# Sequence changes in a nanobody directed at a YgiT-type zinc finger protein

The starting design was a nanobody (VHH) that sat against a bacterial YgiT-type zinc finger domain-containing protein mainly through CDR3. All structures and outcomes described here were computed, and none was measured.

Target sequence: MKCLYCDGQMERKLSTYTINRKGFHLYLEEIPAYVCTRCGEKAYDEDEVESIQNMIKKLEEDISKVRATI

Starting design: QVQLVESGGGLVQAGGSLRLSCAVSGRTDSIYEMGWFRQAPGKEREFVATIRWSDGRTLYADSVKGRFTISRDTAKNMVFLQMNSLKIEDTALYYCAVVELDGGFYFRSPRLYDYWGQGTQVTVSS

The two are predicted to dock like this:
Amino acid sequence: MKCLYCDGQMERKLSTYTINRKGFHLYLEEIPAYVCTRCGEKAYDEDEVESIQNMIKKLEEDISKVRATI
Amino acid sequence: QVQLVESGGGLVQAGGSLRLSCAVSGRTDSIYEMGWFRQAPGKEREFVATIRWSDGRTLYADSVKGRFTISRDTAKNMVFLQMNSLKIEDTALYYCAVVELDGGFYFRSPRLYDYWGQGTQVTVSS
Repeated sequence: MKCLYCDGQMERKLSTYTINRKGFHLYLEEIPAYVCTRCGEKAYDEDEVESIQNMIKKLEEDISKVRATI
Repeated sequence: QVQLVESGGGLVQAGGSLRLSCAVSGRTDSIYEMGWFRQAPGKEREFVATIRWSDGRTLYADSVKGRFTISRDTAKNMVFLQMNSLKIEDTALYYCAVVELDGGFYFRSPRLYDYWGQGTQVTVSS
């Protein structure tokens, strides 16, 4: 599998998925990814990344509910 | 909430040029990447170009490389698509889209984009 940005080889490995927003920071360790050995860009399987993004959106909704209660 | 407004579409002769604009409003401090997609009648929405918000890194569909240029203005929260050497097959409804979370290379997939504009029509005539 080739990197779309630099044409380097992609390596299947565990990586940290980082989210930084106003009001919270999240680090998801050991997330499977393809990582370019030349430039470090990441690729995910489409279903994997959609699952992660949906989980984070749900978390944001829940955090908002907690803040509104206080 | 993020709102997107496209502009700049129209009718143009083959070989001509158009410049599309997309203005982003609302929660603009969370933009990760922006892109242009297009949909011709009877076809699925397809990737055209994307730009990484933080560093301006770009990807293009093979069908538009060398003819289209995506750019951004982070101060005005705008993204642009300069379309040169237009072909009849470029006729489509063009959409601007935003994703707030890192999706890796799959920013070429429309299903990962969180917010979409209503689109602007580009029609290329012979």

Numbering is sequential along each chain and follows no antibody scheme. In CDR3, Leu101 lay against target Ile19, Gln53 and Ile56, Phe105 rested on the target's N-terminal region, and Arg111 paired with target Glu46, Asp47 and Glu50. CDR2 engaged target Leu4, Tyr5 and Glu41, while CDR1 approached target Arg21. Each design was built from the running best, initially this sequence.

## 1. Y106S and S109I

Against the target, the Y106S/S109I form was predicted to perform better than the starting design, and became the running best. Binder Tyr106 had leaned on target Tyr44 and Asp45, whereas the small serine hydrogen-bonded to the Tyr44 backbone. Binder Ile109 packed against target Glu46 in place of a hydrogen bond. Neither change could be credited alone.

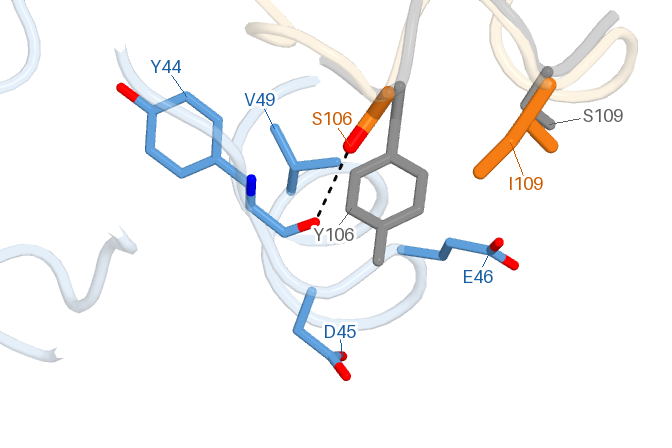
Y106S and S109I beside target Tyr44, Asp45 and Glu46, with old side chains gray, new ones orange and target residues blue. Here and below, any dashes link polar atoms that lie close in one sampled model; the text goes by what most predictions agree on, which may be fewer bonds.

## 2. L101F and F107N

Against the running best, L101F with F107N was predicted to leave binding about the same, and the pair was not kept. Binder Phe101 covered the same target residues as leucine (Ile19, Gln53, Ile56 and Lys57) but lost a backbone hydrogen bond with Gln53. Binder position 107 had no steady contact in either form.

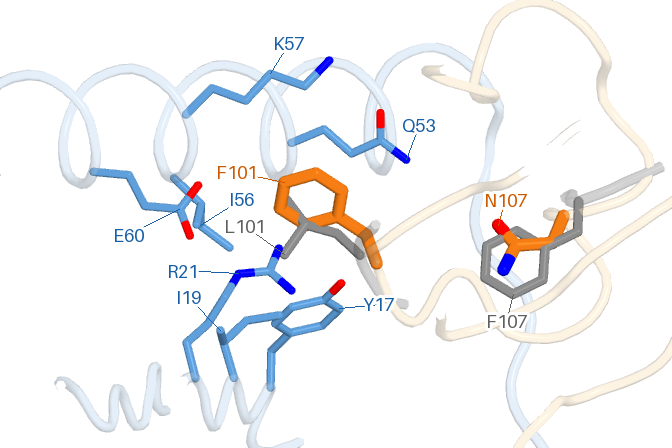
L101F and F107N, with target Ile19, Gln53, Ile56 and Lys57.

## 3. V99G, L101F and I109S

With V99G, L101F and I109S, the binder was predicted to bind more tightly, and all three were carried forward. Binder Phe101 now reached target Arg21 as well, Ser109 regained its hydrogen bond to target Glu46, and Asp102 gained contact with target Tyr44. Binder position 99 had no steady contact before or after, although glycine may have helped the loop accommodate the aromatic ring.

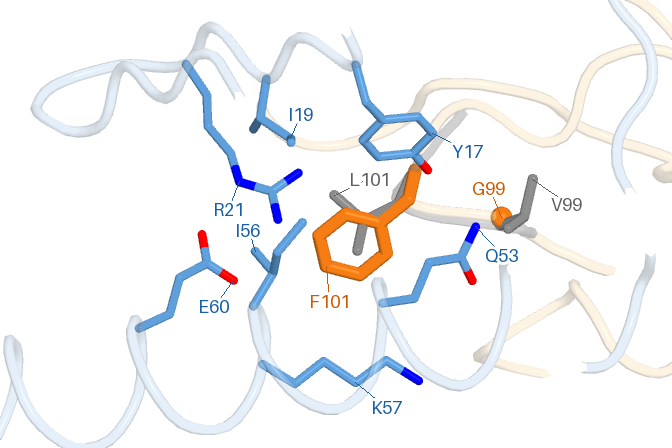
L101F and V99G, with target Ile19, Arg21, Gln53 and Ile56.

## 4. D102L, G104V and S106D

The D102L/G104V/S106D variant was predicted to bind far worse and was discarded. Binder Leu102 exchanged aspartate's hydrogen bonds for packing among target Tyr17, Tyr44, Val49 and Ile52. Binder Val104 met target Val49, where glycine had only grazed target Lys42 and Tyr44, and Asp106 lost serine's bond to the Tyr44 backbone. The new nonpolar contacts looked suitable, leaving the cause of the loss unclear.

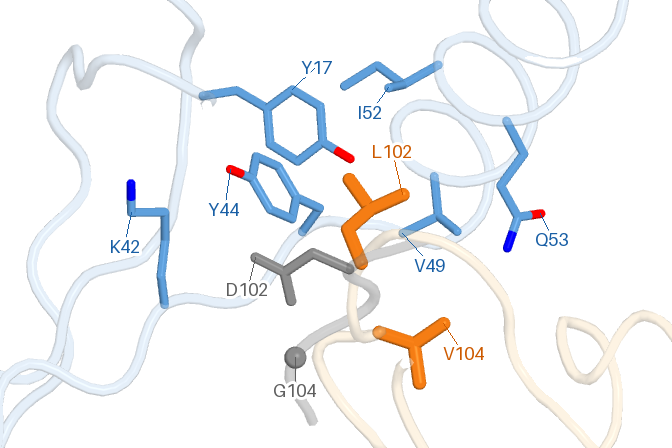
D102L and G104V, with target Tyr17, Tyr44, Val49 and Ile52.

## 5. E100Y, F101L and R111F

Predicted binding went down sharply with E100Y, F101L and R111F, which were dropped. Binder Tyr100 kept a backbone hydrogen bond with target Arg21, but Leu101 no longer reached that residue. Binder Phe111 lay on the target helix without arginine's salt bridges to Glu46, Asp47 and Glu50. Removing the positive charge from this acidic patch was a plausible cause, though not tested alone.

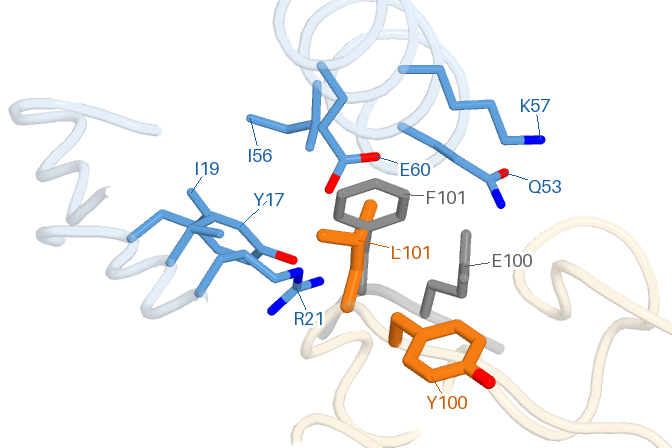
F101L and E100Y, with target Ile19, Arg21, Gln53 and Ile56.

## 6. F101Y, G103R and G104Y

For F101Y, G103R and G104Y, binding was expected to fall steeply, and the running best stood. Binder Tyr101 hydrogen-bonded to target Glu60 but left Ile19. In place of lightly touching glycines, binder Arg103 bonded to target Gln53 and Tyr104 rested on target Lys42. Binder Asp102 lost its hold on target Tyr44 and Gln53, suggesting that the added bulk displaced the loop.

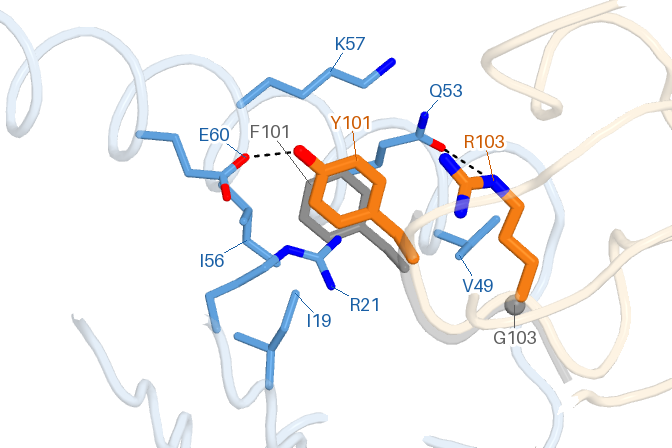
F101Y and G103R, with target Ile19, Gln53 and Glu60.

## 7. S30R, T58I and S106D

The S30R/T58I/S106D form was predicted to perform far worse than the running best and was set aside. Binder Arg30 gained a salt bridge to target Glu60 but put positive charge beside target Arg21, where serine had been neutral. Binder position 58 still only brushed target Tyr5, and Asp106 traded the bond to target Tyr44 for contact with Leu4. The whole pose shifted, obscuring individual effects.

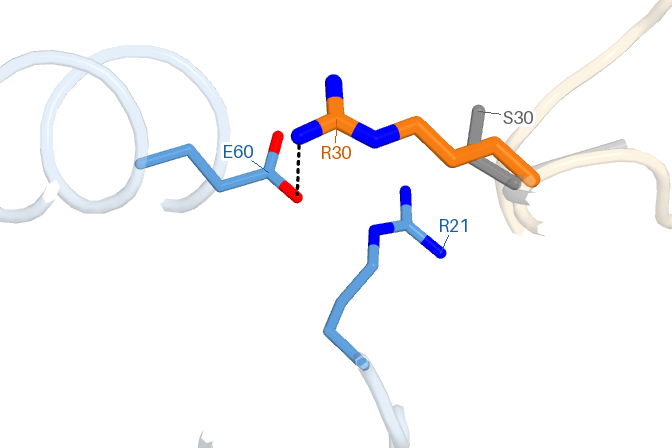
S30R, with target Arg21 and Glu60.

## 8. G104V

Against the running best, G104V was predicted to give a far poorer binder and was not kept. Glycine had grazed target Lys42 and Tyr44, while valine found no lasting contact. Binder Asp102 also lost its interactions with target Tyr44 and Gln53. This single change suggested that the loop needed glycine's small size or backbone freedom here.

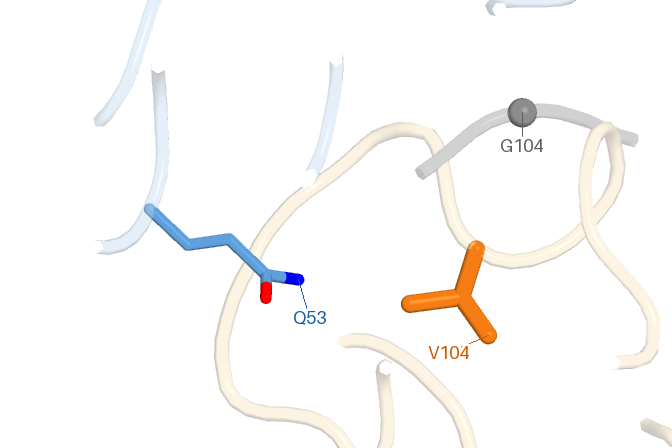
G104V and target Gln53, with the old binder laid onto the new pose.

## 9. S106D and F107N

With S106D and F107N, the binder was predicted to bind more loosely, so the running best remained. Binder Asn107 hydrogen-bonded to target Tyr5, where phenylalanine had lacked a steady partner. However, Asp106 gave up the bond to target Tyr44, and binder Asp102 detached from target Tyr17. These losses may have outweighed the gains.

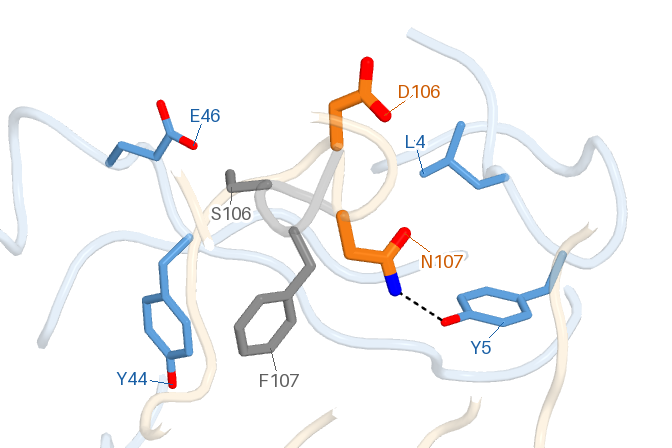
S106D and F107N, with target Leu4, Tyr5 and Tyr44.

## 10. D102L, S106D and F107N

The D102L/S106D/F107N variant was predicted to bind better and became the running best. Binder Leu102 replaced aspartate's hydrogen bonds with packing among target Tyr17, Tyr44, Val49 and Ile52. Binder Asp106 rested on target Leu4, and Asn107 bonded to target Tyr5.

Only D102L separated this design from design 9, so leucine accounted for the improvement in this background. The aromatic and aliphatic cluster probably suited it better than a carboxylate, which is costly to remove from water. In design 4, G104V may have masked that benefit.

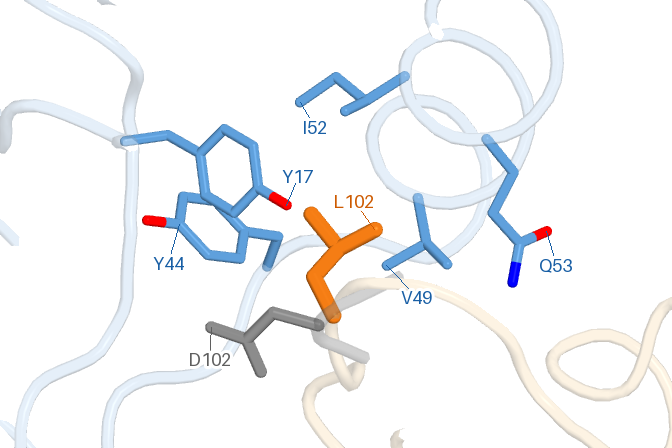
D102L, with target Tyr17, Tyr44, Val49 and Ile52.

## 11. T58Y, L102E and G103S

Computed binding went down greatly with T58Y, L102E and G103S, and none was retained. Binder Glu102 kept only target Tyr44 among leucine's partners, and Ser103 lost glycine's backbone-to-backbone hydrogen bond with that residue. Binder Tyr58, like threonine, scarcely reached target Tyr5. The result was consistent with charge being unfavorable in the nonpolar cluster, although G103S may have contributed.

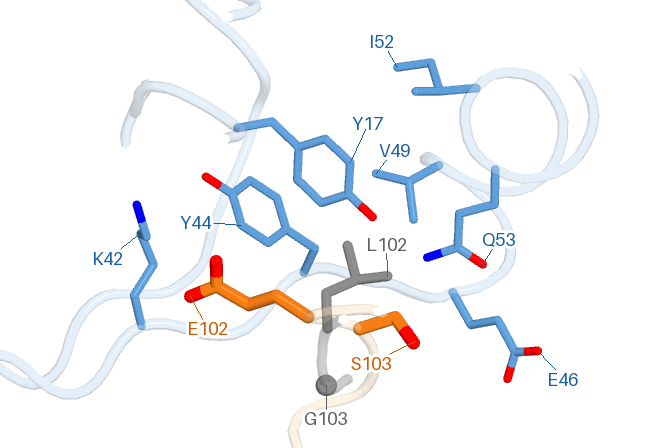
L102E and G103S, with target Tyr17, Tyr44, Val49 and Ile52.

## 12. L102D, G104S and R108P

For L102D, G104S and R108P, binding was expected to fall markedly, and the design was dropped. Binder Asp102 held target Tyr17 but lost Tyr44, Val49 and Ile52. Binder Ser104 gained a backbone bond with target Tyr44, while Pro108 largely lost arginine's contact with target Leu4. Losing leucine probably mattered, but the other changes could also have restricted the loop.

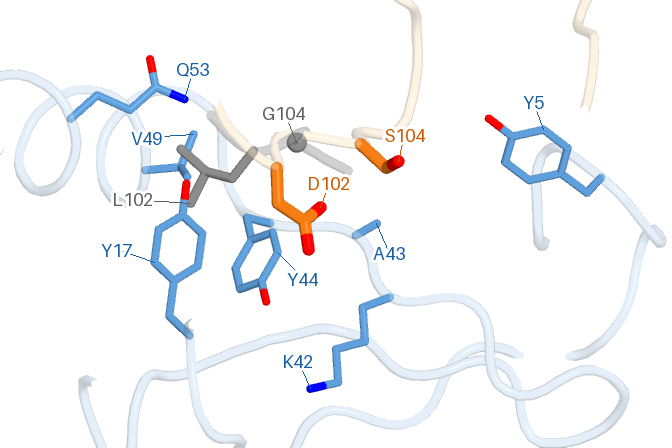
L102D and G104S, with target Tyr17, Tyr44 and Val49.

## 13. N107M

Against the target, the N107M form was predicted to perform better than the running best, and replaced it. Methionine gave up asparagine's hydrogen bond to target Tyr5 and only skimmed that residue, while binder Phe105 gained packing against target Met10. The benefit may have been indirect, since methionine's own contacts did not explain it.

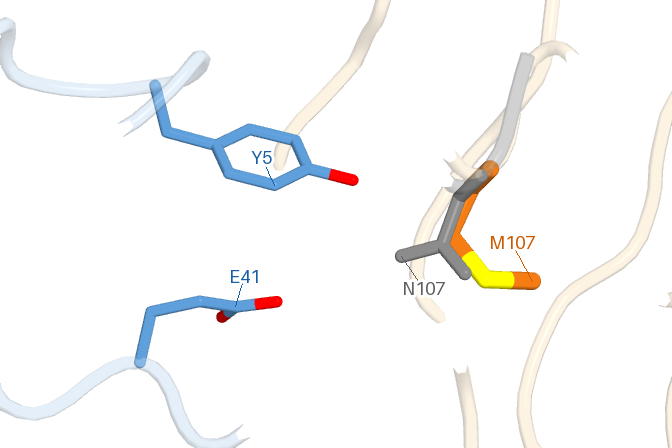
N107M, with target Tyr5 and Glu41.

## 14. R52I

Against the running best, R52I was predicted to leave a much poorer binder, so arginine stayed. Binder Arg52 had hydrogen-bonded to target Tyr5 and formed a salt bridge with Glu41, and the shorter, nonpolar isoleucine could do neither. Binder Leu59 also came away from target Leu4 and Tyr5, suggesting that the arginine anchored this side of the interface.

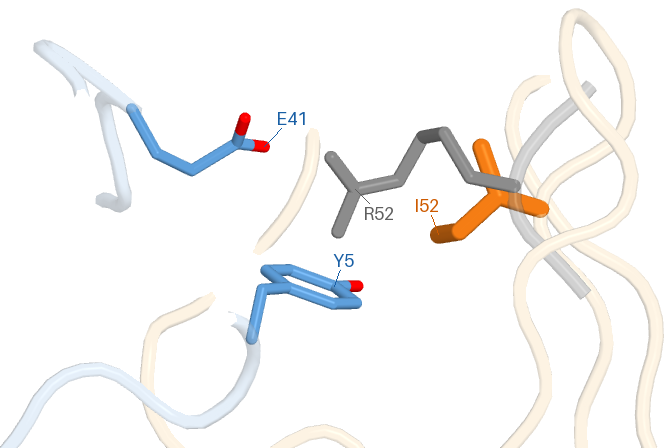
R52I, with target Tyr5 and Glu41.

## 15. L59I, E100P and R111H

With L59I, E100P and R111H, the binder was predicted to bind far more loosely, and the changes were discarded. It could not be placed reliably, so its new contacts were unknown. Previously, binder Leu59 had touched target Leu4 and Tyr5, Glu100 had shared a backbone hydrogen bond with target Gln53, and Arg111 had paired with the acidic patch. Mostly neutral histidine would replace that charge poorly, and proline may have distorted CDR3.

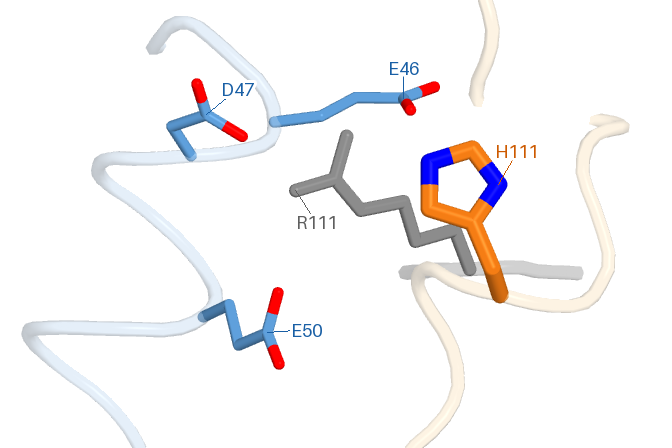
R111H and target Glu46, Asp47 and Glu50, with the variant laid onto the earlier design's pose.

## 16. L59I and G103Y

The L59I/G103Y variant was predicted to bind far worse and was not kept. Binder Ile59 preserved the packing against target Leu4 and Tyr5, and Tyr103 preserved the backbone bond with target Tyr44. Binder Asp29 lost a backbone hydrogen bond with target Arg21, but the contacts did not account for so large a decline.

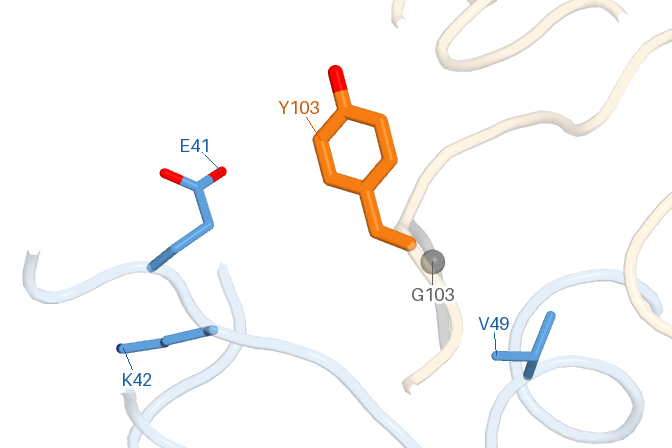
G103Y, with target Glu41, Lys42 and Val49.

## 17. R27D, Y32N and G99D

Predicted binding went down sharply with R27D, Y32N and G99D, leaving the running best in place. Charge reversal at binder position 27 swapped a salt bridge to target Glu60 for one to Arg21, and moved the repulsion from Arg21 to Glu60. Binder Asp29 lost its own bridge to target Arg21, perhaps through competition. Binder Asn32 lost tyrosine's faint contacts, and Asp99 bonded to target Gln53, which glycine had merely brushed. No single cause was isolated.

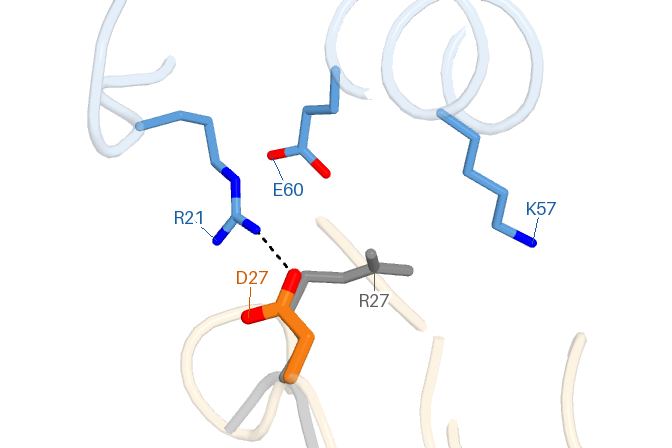
R27D, with target Arg21, Lys57 and Glu60.

## The final design and the target's preferences

Design 13 was the overall best, carrying V99G, L101F, D102L, Y106D and F107M relative to the start. It was predicted to bind far better than the starting design, with a confidently modelled interface.

Final design: QVQLVESGGGLVQAGGSLRLSCAVSGRTDSIYEMGWFRQAPGKEREFVATIRWSDGRTLYADSVKGRFTISRDTAKNMVFLQMNSLKIEDTALYYCAVGEFLGGFDMRSPRLYDYWGQGTQVTVSS

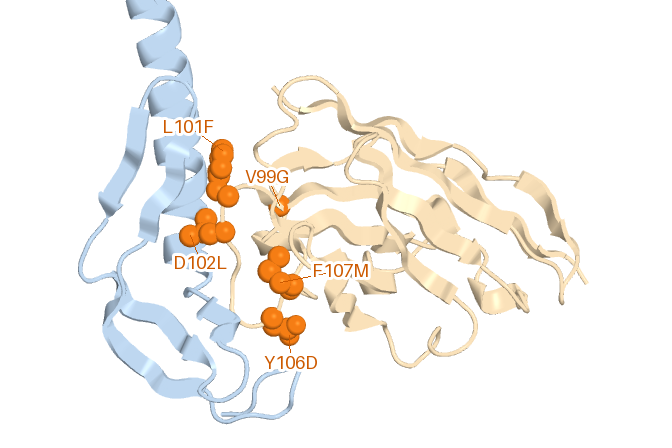
The final complex, with the target pale blue, the binder pale orange and side chains that differ from the start as orange spheres.

The predictions favored a hydrophobic CDR3 core. The clearest preference was for leucine at binder position 102, among target Tyr17, Tyr44, Val49 and Ile52. Binder Phe101 covered target Ile19 and Ile56, though its advantage over leucine was never isolated, and Phe105 lay on target Met1 and Met10. Methionine was preferred to asparagine at binder position 107.

Around this core, the predictions favored binder Arg52 facing target Tyr5 and Glu41 and, on evidence from combined changes, Arg111 facing the acidic helix. They also favored keeping binder Gly104 and, less certainly, Gly103, where the loop paired with the backbone of target Tyr44. They argued against adding side chains at those glycines, placing an acid at position 102, or removing either arginine's positive charge.